The surface this binder covers is largely helical, a stretch of aromatic and aliphatic side chains mixed with threonines, histidines and lysine. It belongs to a GNAT family protein from Paenibacillus, and the binder is a nanobody. Every structure and binding effect here is a computed estimate, still to be confirmed by experiment.

Target: MIQAKGRGYGTTTLKLLVHWAFNHKDTHRLWLDVKDYNVRAQHIYEAPGFKLEGTLRDCIRTEGGFESMTIMSMLREEYKGNDSM

Starting nanobody: QVQLQESGGGLVQAGGSLRLSCTTSGLTSNDYILSWFRQAPGEEREFVGAILRSDGLTDYADSVKGRFTISRDNAKNTFYLQMNSLKTEDTAVYYCAARKIRAGFSLDDIDYWGQGTQVTVSS

This is the structural model for those sequences.
């Protein structure tokens, strides 16, 4: 569970990160992983256009077992090119 | 080791202005998101705004937009919160924060927090 630190922090962080990646790096593909149970974060990523690529099953060993990660990505041609997201 | 320290807090009348500073040490690159948060008594910590260390792009919470401005001076390893048109509702402990930008991230991750500085806005 991702715990937000006040209204708009998650959205602001994503906006600034996408801007950083596509305006200050020669980046074609920006990707991220998120715990498969963290549905709230996945919805936040979908809004600006990140697309689901898949789930890495049991890819993290923990003391209590295993956890899976969902992979989402955005390509440069999908980036709108402004900060109004 | 990264350390953040706020300064500039104090008592100010409603309608007044105050400028907070956050001095940073140990930041080894410009690939950070630098943020301000605040916490009033009995409330959860609230996001105020953020700045990209690399190029100065900012964004703000709706409650402070138009009144607060974040800036940075990378040569001095410092970023600022300029607070104008202060209201009694802005009374809080203000914290600066930093997050390193990296591949694979969580939206909620803050890597480093300052100790906080009190801002009190009197009527």
């Amino acid at each position: 569970m991702i715990q937000a630190k006040g209204r708009g922090y998650g959205t602001t962080t994503l906006k600034l990160l996408v801007h950083w990646a596509f305006n200050h790096k020669d980046t074609h593909r920006l990707w991220l992983d998120v715990k498969d149970y963290n549905v709230r974060a996945q919805h936040i990523y979908e809004a600006p256009g990140f697309k689901l690529e898949g789930t890495l099953r049991d890819c993290i060993r923990t003391e209590g077992g295993f956890e899976s990660m969902t992979i989402m990505s955005m390509l440069r041609e999908e980036y709108k090119g402004n900060d109004s997201m | 080791q990264v350390q953040l320290q706020e300064s500039g807090g104090g008592l100010v009348q409603a309608g007044g202005s105050l400028r907070l500073s956050c001095t940073t040490s140990g930041l080894t690159s410009n690939d950070y998101i630098l943020s301000w948060f605040r916490q009033a008594p009995g409330e959860e910590r609230e996001f105020v705004g953020a700045i990209l260390r690399s190029d100065g792009l900012t964004d703000y919470a709706d409650s402070v937009k138009g009144r607060f401005t974040i800036s940075r001076d990378n040569a001095k390893n410092t970023f600022y919160l300029q607070m104008n048109s202060l209201k009694t509702e802005d009374t809080a402990v203000y914290y600066c924060a930093a997050r390193k930008i990296r591949a694979g991230f969580s939206l909620d991750d803050i890597d480093y927090w300052g100790q906080g500085t009190q801002v009190t806005v009197s009527s």

Numbering runs sequentially along each chain, not by an antibody scheme. At the start, the nanobody's CDR1 loop meets target T13, L16 and W20, and CDR2 reaches from target T12 to H24. CDR3 touches target residues including Y9, L17, W20 and Y45, while framework F37 and F47 also rest on target Y9. Each trial mutates the baseline, the best nanobody so far.

Does the G104L+F105M variant outperform the baseline at binding?

Prediction: No, they perform alike. In CDR3, L104 gains packing against target W31, but M105 only grazes target L17, where phenylalanine packed. Binder D109 also loses its backbone hydrogen bond to target Y9. Gains and losses may cancel, and neither mutation is kept.

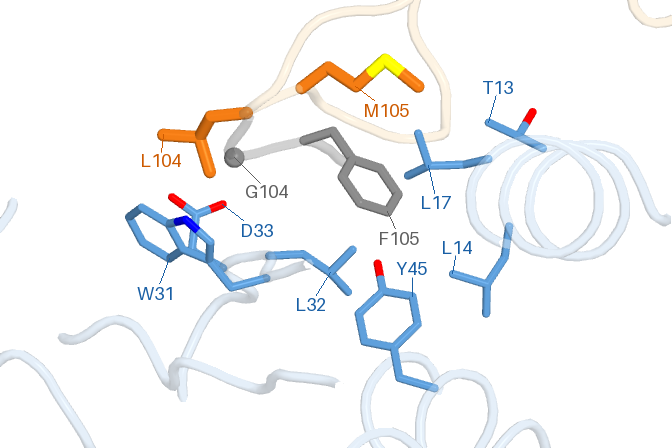
G104L+F105M near target T13, L17 and W31, with old side chains gray, new ones orange and target residues blue. In every panel, a dashed line is a polar contact in that particular model; only those that persist from model to model count as bonds in the text.

Would the I110V variant be a stronger or a weaker candidate for binding?

Prediction: Stronger, it seems. This CDR3 residue lies against target Y9 before and after. Valine is one carbon smaller and may fit more easily, though the contacts do not explain the gain. I110V joins the baseline.

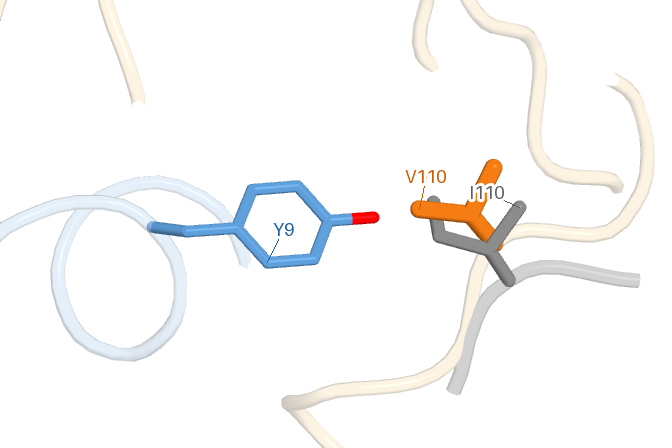
I110V beside target Y9.

Will the target be bound less tightly after L57R+V110I?

Prediction: Yes, less tightly. No reliable bound arrangement emerges. Arginine brings charge to where CDR2's L57 packs against target L16 and H19, and V110I undoes the previous gain, so arginine's share of the loss is unknown.

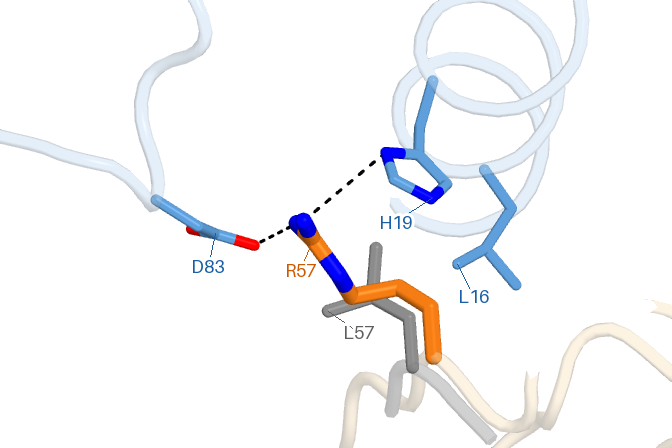
L57R with target L16 and H19.

Does the I33K variant retain less affinity than the baseline?

Prediction: Yes, far less. CDR1's I33 nestles against target T13 and L16, whereas the lysine variant cannot be placed with confidence. Burying a charge on this largely nonpolar patch is probably costly.

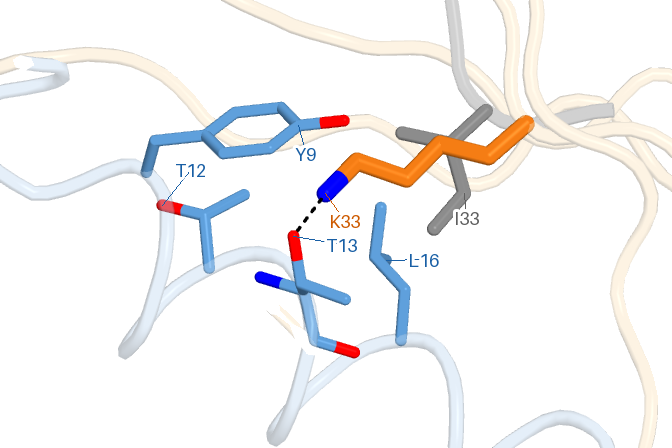
I33K among target Y9, T12, T13 and L16.

Does D31N+I33Y bind better than the baseline?

Prediction: No, it falls far short. In the baseline, CDR1's D31 packs against and hydrogen-bonds to target W20; the variant has no dependable pose. Tyrosine may be too bulky for isoleucine's place on target T13 and L16, but either mutation could be responsible.

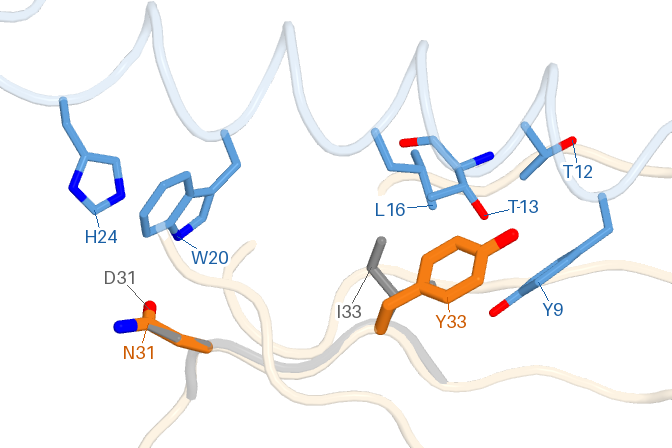
D31N+I33Y laid onto the earlier design's pose, near target T13, L16 and W20.

Would F105W make a stronger or a weaker binder?

Prediction: Stronger, it seems. Tryptophan keeps phenylalanine's contacts with target T13 and L17 and also reaches L32 on a target strand. The larger ring plausibly fills this hydrophobic space better. Meanwhile, binder L107 trades target L14 for A41, and binder D59 loses its hydrogen bond to target T12. F105W is carried forward.

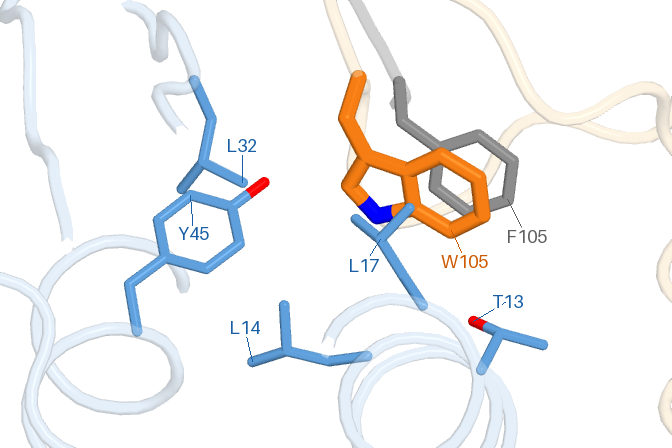
F105W with target T13, L17 and L32.

Will the target be held less tightly after D55Y+L107V?

Prediction: Yes, less tightly. CDR2's D55 hydrogen-bonds to target H19 and H24. Tyrosine packs against target W20 and H24 but bonds only to the H24 backbone, and binder D31 loses its hold on W20. In CDR3, V107 keeps leucine's contacts with target G10, A41, I44 and Y45. The lost polar contacts may outweigh new ones made by binder L52 and W105, although neither mutation is isolated.

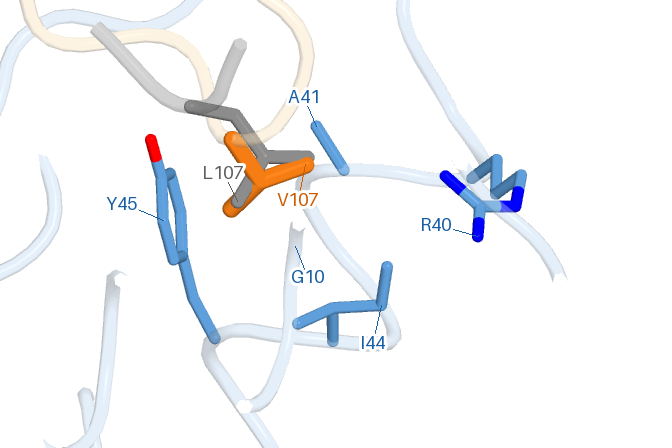
L107V against target G10, A41, I44 and Y45.

Does the L57Y+D109G variant retain less affinity than the baseline?

Prediction: No, it holds more. Y57 adds target K15 to leucine's contacts with L16 and H19, while binder L52 gains packing on target L16, and binder D59 on K15. In CDR3, G109 preserves the hydrogen bond to target Y9, which needs only backbone. Either mutation could supply the benefit, and both enter the baseline.

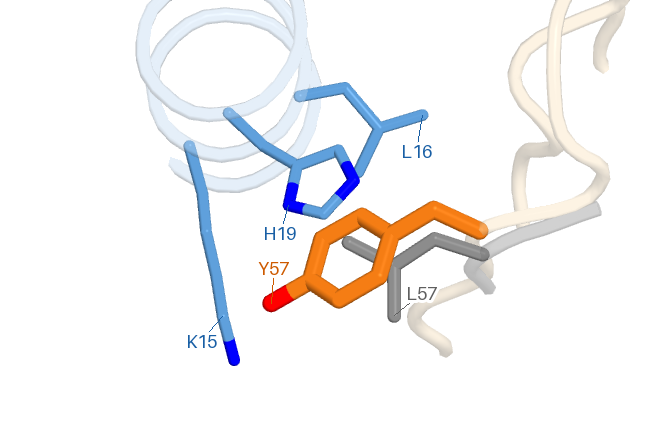
L57Y beside target K15, L16 and H19.

Does the L52M variant outperform the baseline at binding?

Prediction: No, it underperforms. CDR2's L52 touches target L16, H19 and W20, and methionine lets go of H19. Branched leucine may suit this helix face better than a flexible, unbranched chain.

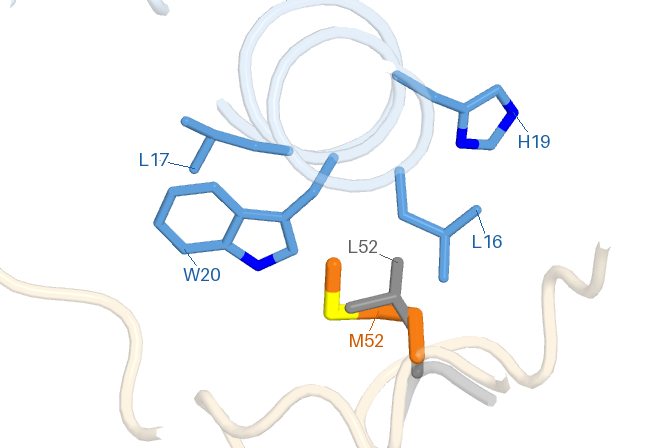
L52M among target L16, H19 and W20.

Would Y57E be a stronger or a weaker candidate for binding?

Prediction: Much weaker, it seems. Glutamate still touches target L16 and H19 but loses K15, forming no salt bridge despite the opposite charge. Binder D59 also stops packing against K15, and binder W105 slips off target T13 and L32. A carboxylate may be poorly tolerated beside target L16 and the binder's acidic D55 and D59.

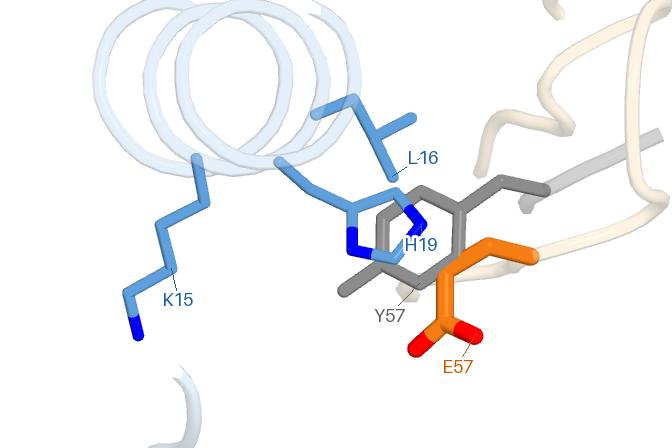
Y57E with target K15, L16 and H19.

Will the target be bound less tightly after L52W+Y57Q?

Prediction: Yes, far less tightly. The original pair covers target K15, L16, H19 and W20, while the variant finds no convincing placement. Tryptophan may crowd the helix, glutamine may offer too little nonpolar surface, or both.

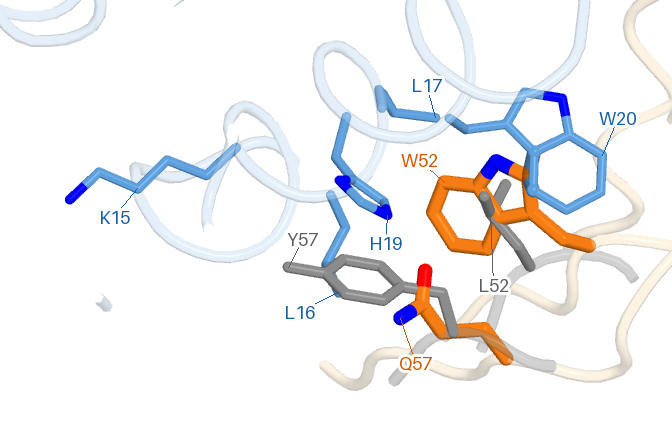
L52W+Y57Q near target K15, L16, H19 and W20.

Does I33D leave the nanobody with less affinity than the baseline?

Prediction: Yes, much less. With aspartate replacing the isoleucine on target T13 and L16, the bound structure is again uncertain. Both signs of charge now fare badly here, which suggests a need for nonpolar packing.

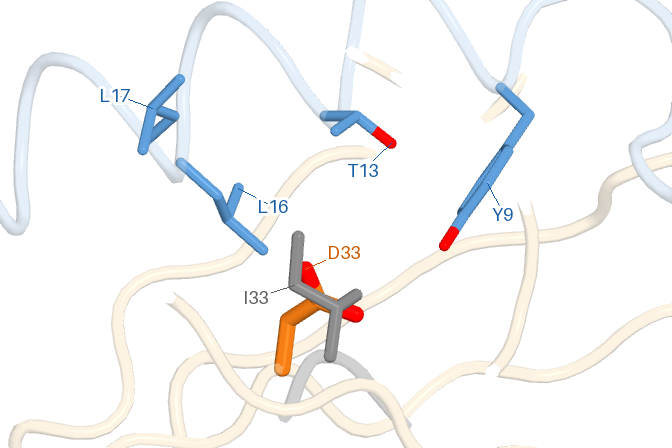
I33D near target T13 and L16.

Does D59T improve on the baseline's binding?

Prediction: No, it underperforms by a wide margin. CDR2's D59 packs against target T12 and K15 and forms a salt bridge with that lysine. Threonine touches target T12 and L16 but cannot supply the charge pair, the likely reason for the drop.

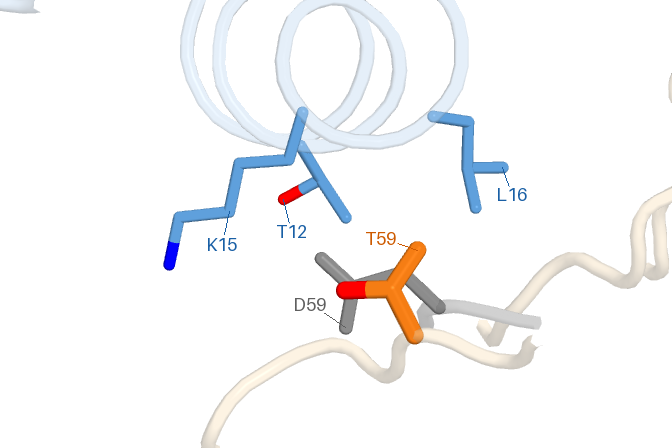
D59T with target T12, K15 and L16.

Would S54R+Y57I make a stronger or a weaker binder?

Prediction: Neither; it seems equivalent. CDR2's S54 only brushes target W20 and H24. Arginine packs against H24 but approaches the like charge of target K25, which gains a salt bridge to binder D31. I57 keeps only target H19, and binder L52 and D59 lose packing on target L16 and K15, respectively. These effects may balance, and the baseline stands.

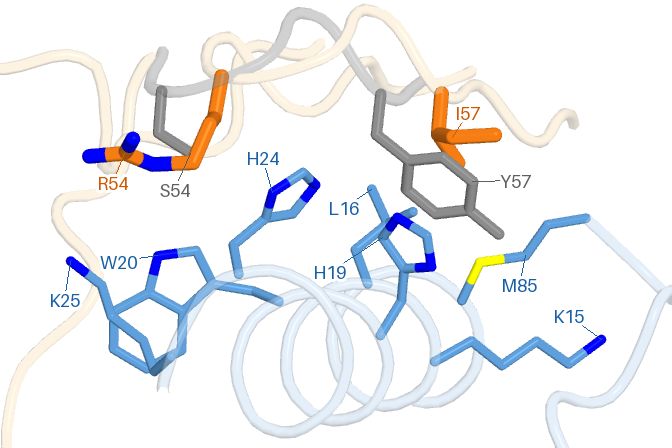
S54R+Y57I near target K15, L16, H19, H24 and K25.

Will the target be held less tightly after S54I+Y57L?

Prediction: No, more tightly. I54 rests on target H24 without bringing a charge near target K25, and L57 gives up target K15 but retains L16 and H19. Changes elsewhere match the previous trial, including binder D31's new salt bridge. Neutral packing at position 54, leucine's fit at 57, or both may make the difference. The pair is kept.

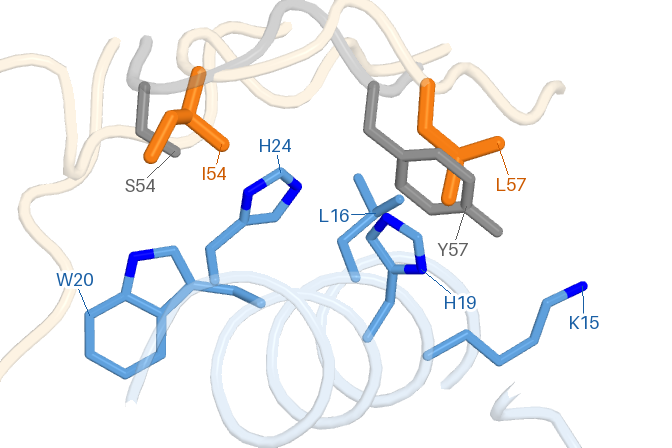
S54I+Y57L with target L16, H19 and H24.

Does the I101V variant retain less affinity than the baseline?

Prediction: Yes, it retains less. This CDR3 residue keeps target W20 and even adds L17, but binder W105 loses its packing against target T13, L17 and L32. The smaller side chain may shift the loop at the tryptophan's expense.

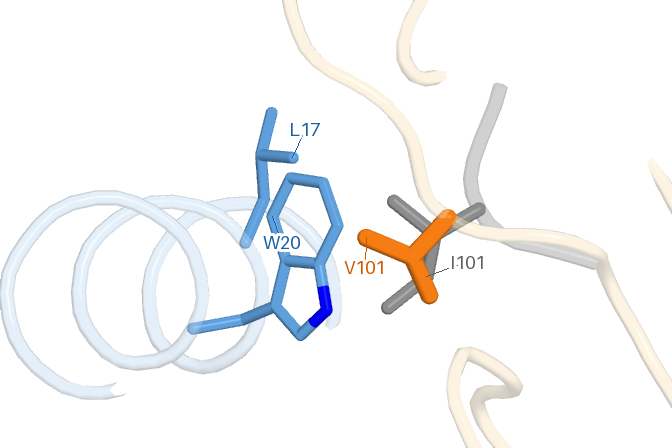
I101V beside target L17 and W20.

Does the D55E variant outperform the baseline at binding?

Prediction: No, it underperforms. Glutamate preserves the hydrogen bonds to target H19 and H24 and adds packing on H19, so the contacts do not explain the loss. Holding a longer, more flexible chain in place is one possible cost.

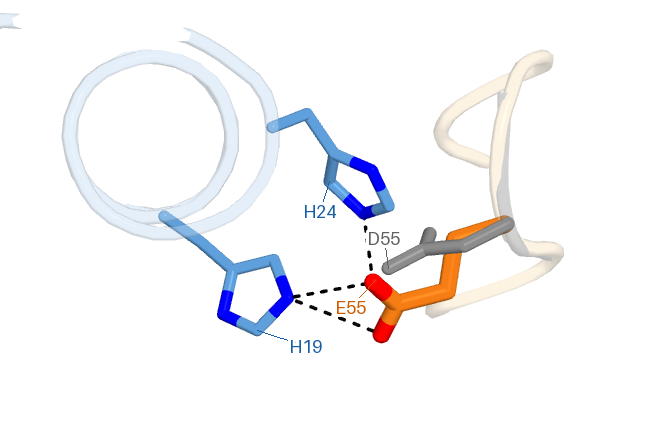
D55E with target H19 and H24.

The best design overall carries S54I+F105W+D109G+I110V, with position 57 back at leucine. It is predicted to bind far better than the start, with moderate confidence in the modelled interface.

Final nanobody: QVQLQESGGGLVQAGGSLRLSCTTSGLTSNDYILSWFRQAPGEEREFVGAILRIDGLTDYADSVKGRFTISRDNAKNTFYLQMNSLKTEDTAVYYCAARKIRAGWSLDGVDYWGQGTQVTVSS

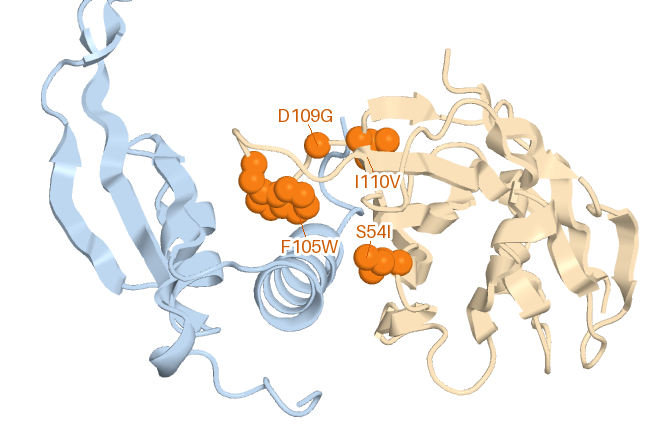
The whole final complex, target pale blue and binder pale orange, with side chains that differ from the start as orange spheres.

What, then, does this target want from a binder? The predictions favor closely fitted nonpolar side chains along its helical face: binder I33 on target T13 and L16, binder L52 and I101 on target W20, and a large aromatic, binder W105, spanning target T13, L17 and L32. Leucine or tyrosine at binder position 57 covers target L16 and H19, and binder L107 lies against target A41, I44 and Y45. Around target Y9, binder F37 and F47 provide aromatic packing, though neither is varied here; valine is preferred to isoleucine at 110, and glycine suffices for the backbone bond at 109.

Among polar contacts, the predictions favor aspartate at binder 59 for target K15 and at binder 55 for target H19 and H24. Binder I54 on target H24 and binder D31 on target W20 and K25 accompany these, with their individual worth unresolved. The predictions disfavor charge at binder 33, glutamate at 57 and loss of the acid at 59, and they count against even the mild-looking swaps L52M, I101V and D55E.